Interviewer: How does a small helical protein hold on to a site made mostly of loops, where aromatic rings lie among acidic side chains and exposed backbone? The target is a bacterial Rieske domain-containing protein, and the design is an 85-residue minibinder.

The target sequence is: MLTCPQHGWSEFRLENTSRYSLSYLDDIAFEWLEQAIHGLENLYPFCVKGNLEPDRFLCVVSHWHCHIIIENDDRCPLDKDEIIHEFSDTNMLDFCRYLYEDISKNINEWASFVSYNNENTEVKFQELTNLLEKLRLLIISKEEYFGKGRGFT

The starting binder is: SKKAKEFKRLEKKFDKLAKEIEKEIKAVAKKHPGPQGIKLVLFFLPRLAHIKAKMKKAGGKPKRAKRVANSAERVLADVKKAKAQ

In silico complex, binder last:
């Protein structure tokens, strides 16, 4: 879903979607974990945001699908025909599993994603660790609600 | 036209920003010799190329040019922070 950050970029892709290069201009690991925790905790759709320099990336994560929205102006909307829409059958639980796995695997790179120096990297590492543990527990607690999703060891 | 004038104004603003970003990237490399400086150049120089390409594709549209210039302002601020560290 999210690749290991390289030079302030991570590539995002869901099943049957285009690839999107997400910029360091948004601290997506923290912002997405916070949104995912909130949404999964309440069993309520959530939205994650990214920056394509300059276009805005949005992904609305609902119970049974994801809706990607690419906006080329983040102010008053352009003509609705200029907004790009993509859909994936990735459900909320699987989205949260992918997010957990991809951030956990590359936690050091994500802790420094918006920091091109070592400033506050240790604090960010601890904060990511805490958010990841919270998300992990929520994924386990909600597995029965979503039925037989991907296993979590 | 008013749109053409606004686009030229934003393009000139962007050209100044791009030159300043390039200057600051060189200053980062000078102030941080060795592997750290190389890492920072590899982080910022492709970004400069990216936003230059986005300005070329703005197609005379002032709203797109403004967004590209705003992105460039953000990149310049970050290069300056990297230099000062």
């Amino acid at each position: 879903m999210l690749t290991c950050p390289q030079h302030g970029w991570s590539e995002f892709r869901l099943e049957n979607t285009s690839r999107y290069s997400l910029s360091y201009l948004d601290d997506i690991a923290f912002e997405w974990l916070e949104q995912a925790i909130h949404g999964l905790e309440n069993l309520y759709p959530f939205c994650v945001k990214g920056n394509l320099e300059p276009d805005r990336f949005l992904c609305v994560v609902s119970h049974w699908h994801c809706h990607i929205i690419i906006e080329n102006d983040d102010r008053c909307p352009l003509d609705k025909d200029e907004i790009i829409h993509e859909f994936s059958d990735t459900n909320m639980l699987d989205f949260c599993r992918y997010l957990y796995e991809d951030i956990s695997k590359n936690i050091n790179e994500w802790a420094s994603f918006v920091s091109y120096n070592n400033e506050n990297t240790e604090v960010k590492f601890q904060e990511l660790t805490n958010l990841l543990e919270k998300l992990r527990l929520l994924i386990i607690s909600k597995e029965e609600y979503f039925g037989k999703g991907r296993g979590f060891t | 036209s008013k749109k053409a004038k606004e686009f030229k104004r934003l393009e000139k603003k962007f050209d100044k920003l791009a030159k300043e970003i390039e200057k600051e990237i060189k200053a980062v490399a000078k102030k941080h010799p060795g592997p750290q400086g190389i890492k920072l150049v590899l982080f910022f120089l492709p970004r400069l190329a990216h936003i230059k390409a986005k300005m070329k594709k703005a197609g005379g549209k002032p709203k797109r040019a403004k967004r590209v210039a705003n992105s460039a302002e953000r990149v310049l601020a970050d290069v300056k922070k990297a230099k000062a560290q």

Designer: Every structure and binding effect here is computed, and none is measured. Each mutant is compared with the template, the best design so far.

Interviewer: Binder K81, in helix 3, grazes target Y116. In which direction does K81V push binding?

Designer: Predicted binding stays put, and so does the template. Valine rests against target Y116, but that contact apparently adds little.

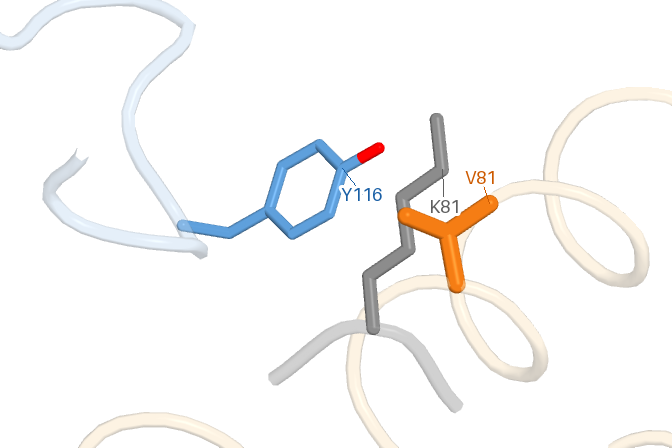
K81V beside target Y116, with the old side chain gray, the new one orange and target residues blue. Throughout, dashed lines are the polar contacts of just the one model drawn; the text follows the consensus of the predictions, so the two can differ.

Interviewer: Binder R47, in helix 2, hydrogen-bonds to the backbone of target H7 and G8, lies against W9 and Y24, and forms a salt bridge with E53. What consequence does R47D have?

Designer: Predicted binding weakens, and no reliable pose emerges. Aspartate probably lacks the reach, and its charge would repel target E53.

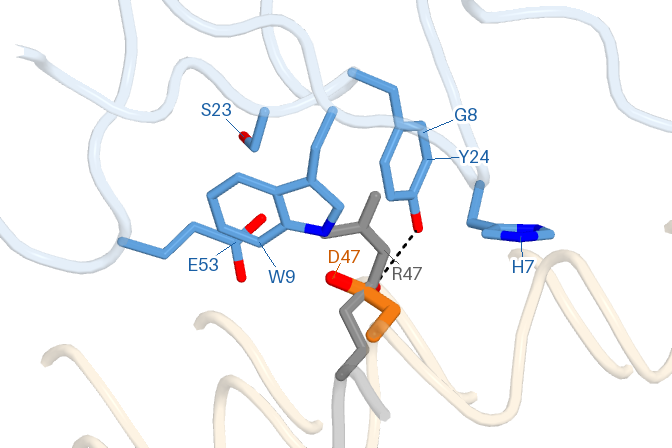
R47D with target H7, G8, W9, Y24 and E53.

Interviewer: Binder D78, in helix 3, hydrogen-bonds to target Y24 and Y116. Is D78A good or bad for binding?

Designer: Bad, by prediction. The binder's placement becomes uncertain, plausibly because alanine's methyl group cannot accept those bonds.

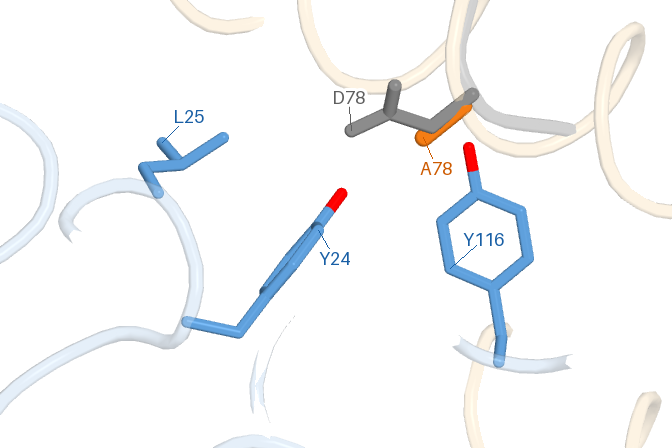
D78A laid onto the template's pose, with target Y24, L25 and Y116.

Interviewer: Binder F44, in helix 2, leans on target Y116. Tell me whether F44Y affects binding.

Designer: It seems to: modelled binding weakens. The added hydroxyl may be costly to bury, though there is no dependable pose to confirm that.

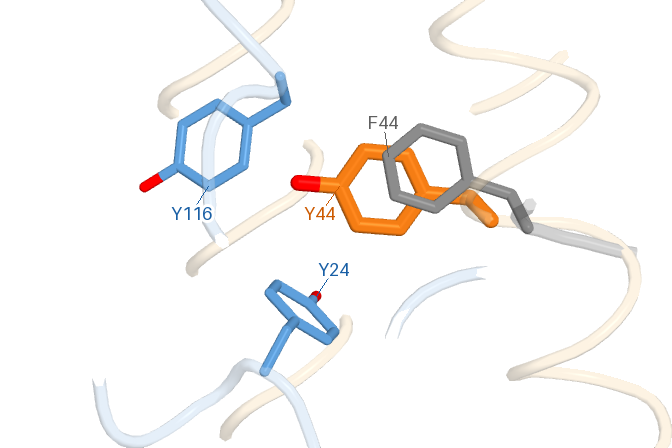
F44Y with target Y24 and Y116.

Interviewer: Consider L45P, at a helix 2 position without lasting target contact. Does it raise, lower or preserve binding?

Designer: It lowers predicted binding and leaves the pose unresolved. Proline lacks a backbone amide hydrogen and probably distorts this stretch of helix.

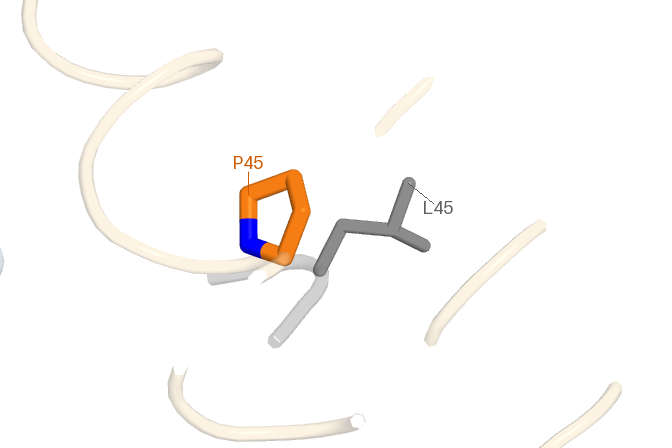
L45P, with no target residue near enough to draw.

Interviewer: Binder V68, in helix 3, brushes target P54. Which way does V68E push binding?

Designer: Downward in the prediction, with no clear placement. A new negative charge probably sits poorly near target E53 and D55.

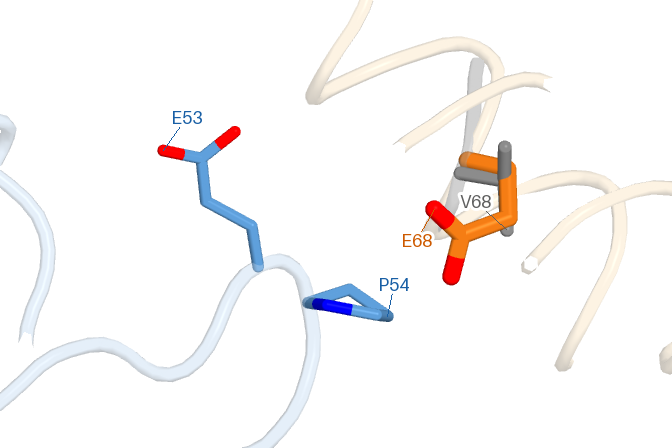
V68E laid onto the template's pose, with target E53 and P54.

Interviewer: Binder F43, in helix 2, contacts target H7, G8, Y24 and Y116. What does F43I do?

Designer: Predicted binding becomes far stronger, and this mutant becomes the template. Isoleucine settles against target Y24. Binder R47 gives up target H7, G8 and W9 for a hydrogen bond to Y24 and contact with L25, while binder H50 gains a bond to the backbone of target L52. The bulky ring may have kept the helix from seating well.

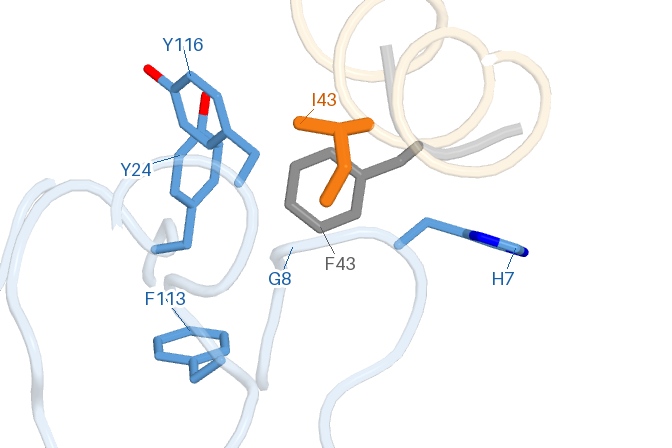
F43I with target H7, G8, Y24, F113 and Y116.

Interviewer: In helix 2, binder K39 skims target S115, and binder F44 skims target Y24 and Y116. In helix 3, V75 just reaches target E53. Good or bad: K39Q, F44M and V75K together?

Designer: Very bad for predicted binding, with no trustworthy pose. Losing a ring or putting charge in valine's place could hurt, but the effects cannot be separated.

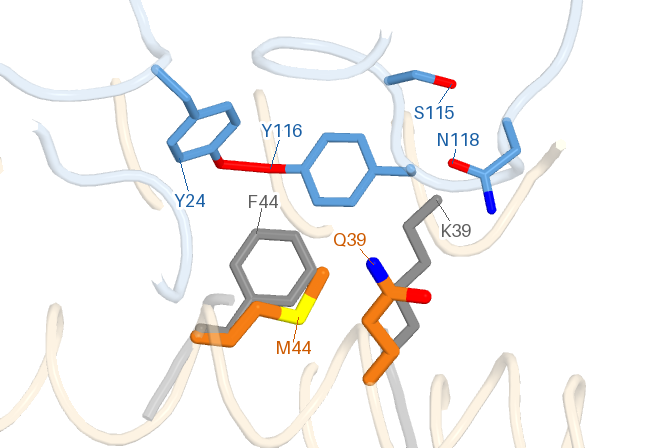
K39Q and F44M with target Y24, S115, Y116 and N118.

Interviewer: Binder I51, in helix 2, has no consistent target contact. Does I51H affect binding?

Designer: It seems to: computed binding improves, and H51 joins the template. Histidine lies against target E53, and binder R64 regains a salt bridge with target D55. A polar ring probably suits this acidic loop better than a hydrocarbon does.

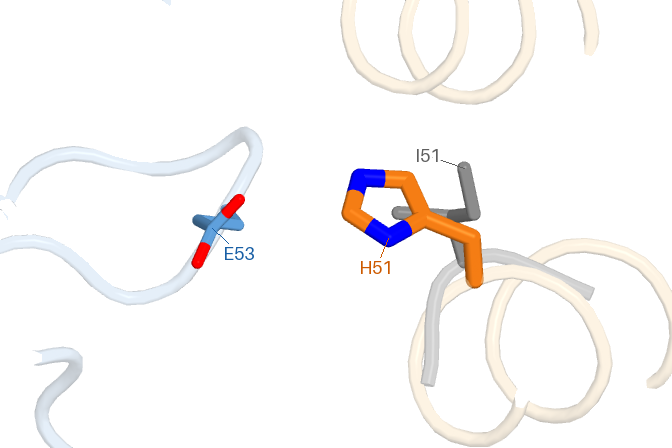
I51H with target E53.

Interviewer: Binder I43 now rests on target H7 and Y24. Does I43A raise, lower or preserve binding?

Designer: It preserves predicted binding, and the template keeps isoleucine. Alanine touches target Y24 and Y116, and its backbone hydrogen-bonds to that Y24. Bulk seems unnecessary here.

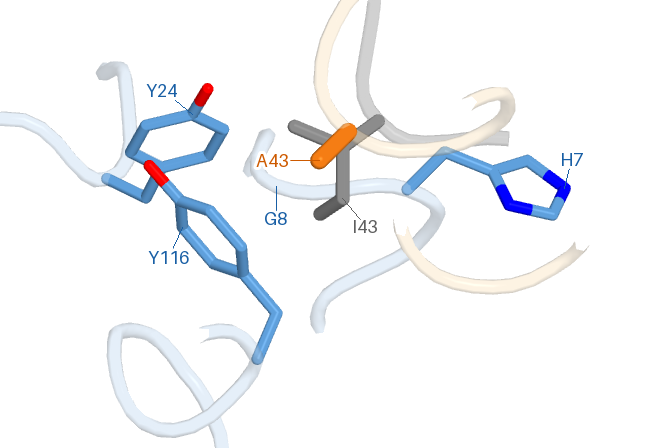
I43A with target H7, G8, Y24 and Y116.

Interviewer: Binder R47 engages target Y24, L25 and E53. In helix 3, R67 touches target N72 and pairs with E82, while binder V68 grazes target P54. Where do R47E, R67K and V68F push binding?

Designer: Sharply downward in the prediction, without a settled pose. Charge reversal beside target E53 is a likely cause, echoing R47D, though the other replacements may contribute.

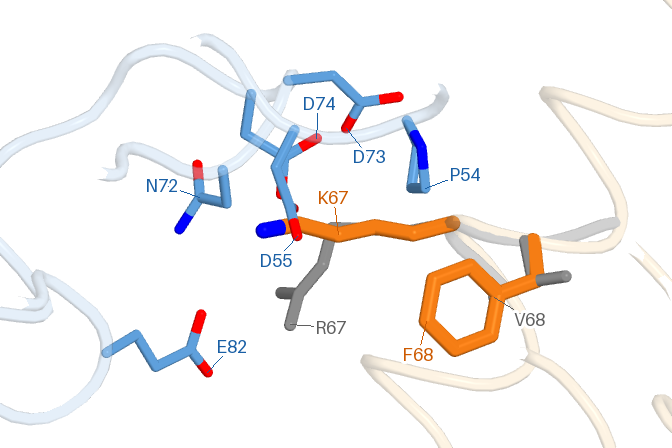
R67K and V68F laid onto the template's pose, with target P54, D55, N72 and E82.

Interviewer: Binder K39 bonds to the backbone of target S115 and touches Y116. Binder F44 brushes target Y24, and R64, in helix 3, pairs with target D55. What follows from K39I, F44W and R64F?

Designer: Modelled binding becomes weaker. I39 loses steady contact, W44 only skims target Y24 and Y116, and F64 meets target P54. Added packing, including some from binder R47 and V68, apparently cannot repay the lost polar bonds.

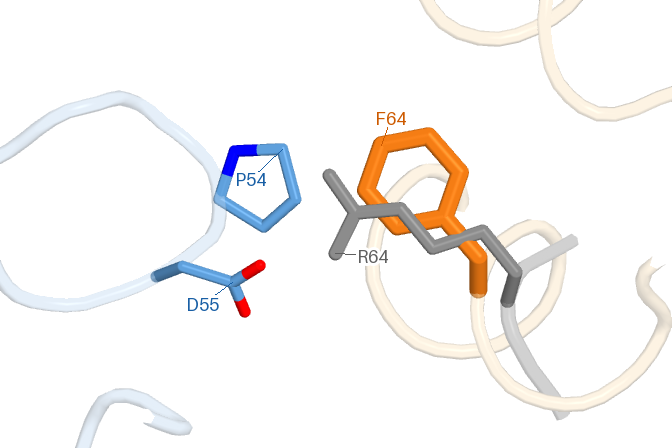
R64F with target P54 and D55.

Interviewer: Along helix 2, Q36 hydrogen-bonds to target N117 and the Y116 backbone. Binder P46 rests on target H7, and binder K54 grazes target L52 and E53. Are Q36K, P46S and K54Q good or bad?

Designer: Good for predicted binding, and all three enter the template. K36 lies against target N117, S46 hydrogen-bonds to target W9, and Q54 brushes target E53. Binder K39 gains a bond to the backbone of target S112, while binder F44 and R64 settle onto target Y116 and P54, respectively. Removing proline may relax the helix, but no replacement can take sole credit.

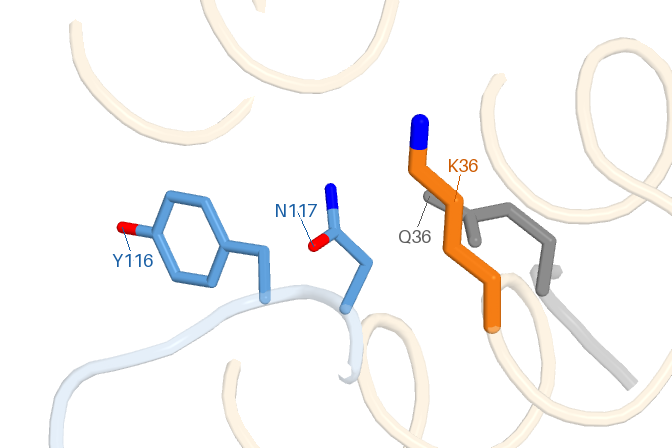
Q36K with target Y116 and N117.

Interviewer: Binder R67 still touches target N72 and pairs with E82. Tell me whether R67M affects binding.

Designer: It doesn't appear to in the prediction, so the template stands. Methionine contacts target P54 and N72, while binder R64 leaves that proline. The salt bridge seems dispensable, or the new packing offsets its loss.

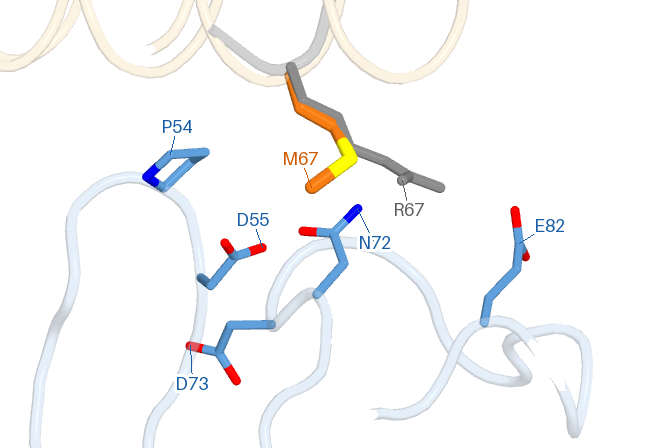
R67M with target P54, D55, N72, D73 and E82.

Interviewer: Binder K39 bonds to the backbone of target S112 and S115, binder L42 rests on target H7, and binder D78 now only skims target Y24, L25 and Y116. Do K39S, L42Y and D78W raise, lower or preserve binding?

Designer: They lower predicted binding greatly, and the pose changes. S39 grazes target C47. Y42 hydrogen-bonds to target R56 and E71 amid L58, I69 and P77, and binder W78 meets target Y44, P45 and F152. Lost backbone bonds and added bulk may together disfavor the original seating.

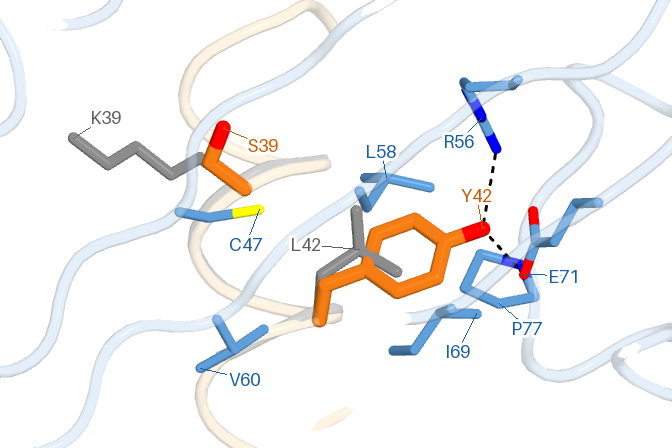
L42Y and K39S, with the old binder laid onto the new pose, near target C47, R56, L58, I69, E71 and P77.

Interviewer: Binder S46 hydrogen-bonds to target W9. In which direction does S46A push binding?

Designer: Nowhere, by prediction, and serine stays. Alanine only brushes target H7 and W9, and binder A82 loses contact with target Y116. The hydrogen bond therefore seems to matter little.

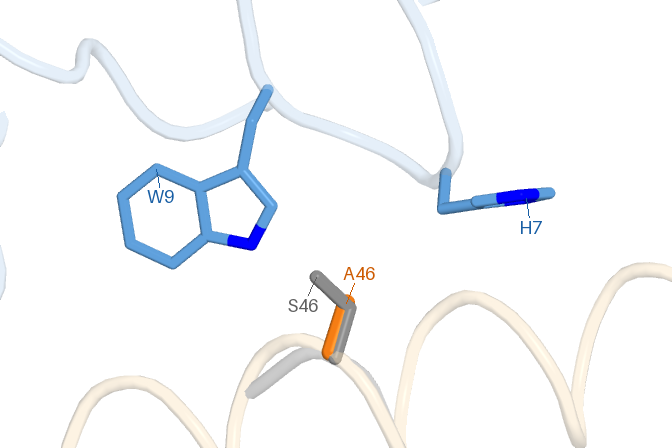
S46A with target H7 and W9.

Interviewer: Binder R9, in helix 1, makes no stable target contact. What consequence does R9K have?

Designer: None for computed binding or the template. Lysine keeps the charge and likewise stays off the target, which probably explains it.

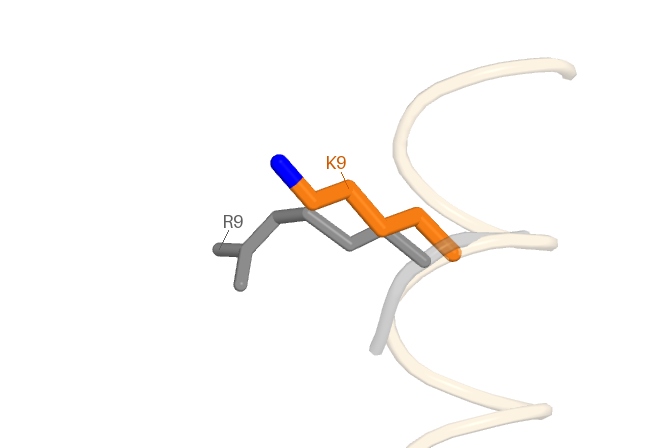
R9K, with no target residue near enough to draw.

Interviewer: Binder I43 sits against target H7 and Y24. Good or bad: I43V?

Designer: Neither, by prediction, so isoleucine remains. Valine keeps both contacts, although binder F44 and A82 slip off target Y116. A modest aliphatic side chain again seems sufficient.

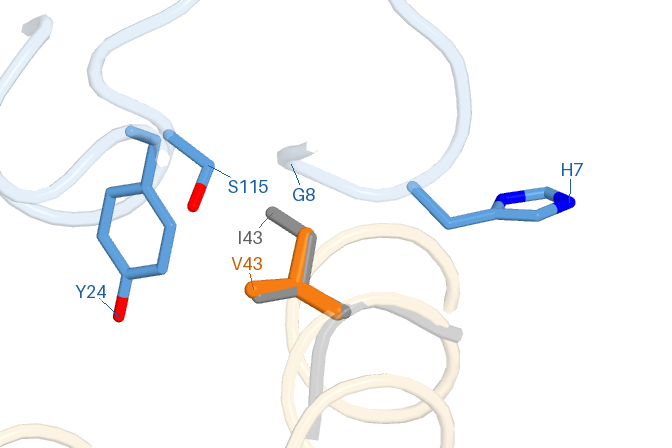
I43V with target H7, G8, Y24 and S115.

Interviewer: Which design ranks best overall?

Designer: The one carrying Q36K, F43I, P46S, I51H and K54Q. It is predicted to bind far better than the start, with a confidently modelled interface.

Its sequence is: SKKAKEFKRLEKKFDKLAKEIEKEIKAVAKKHPGPKGIKLVLIFLSRLAHHKAQMKKAGGKPKRAKRVANSAERVLADVKKAKAQ

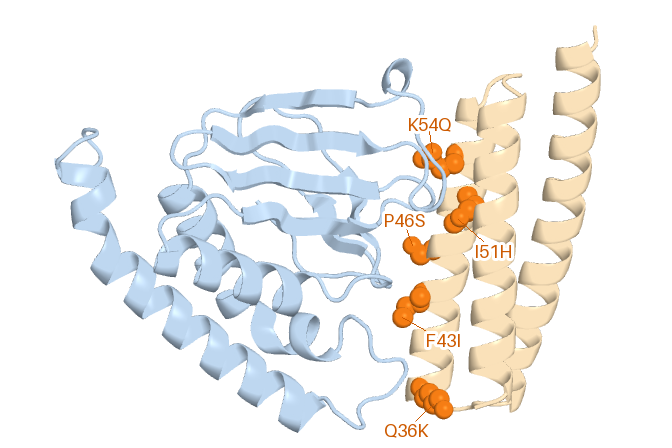
The final complex, with the target pale blue, the binder pale orange and side chains that differ from the start as orange spheres.

Interviewer: What does this target want from a binder?

Designer: The predictions favor a helix 2 built around arginine at 47, which pairs with target E53 and lies among W9, Y24 and L25. Binder position 43 does best with isoleucine, valine or alanine. Histidines at 50 and 51 meet the loop around target E53, binder L40 and F44 cover target Y116, and binder K39 bonds to nearby backbone. On helix 3, K63, R64 and R67 face target D55 and E82, though methionine serves equally at 67. Serine and alanine both suit binder position 46.

They disfavor phenylalanine at 43, tyrosine at 44, proline at 45, acids at 47 or 68 and, at least in the starting design, alanine at 78. A new contact alone does not ensure better predicted binding: what seems to count is side chains that let helix 2 seat well, with charges that suit the acidic loops.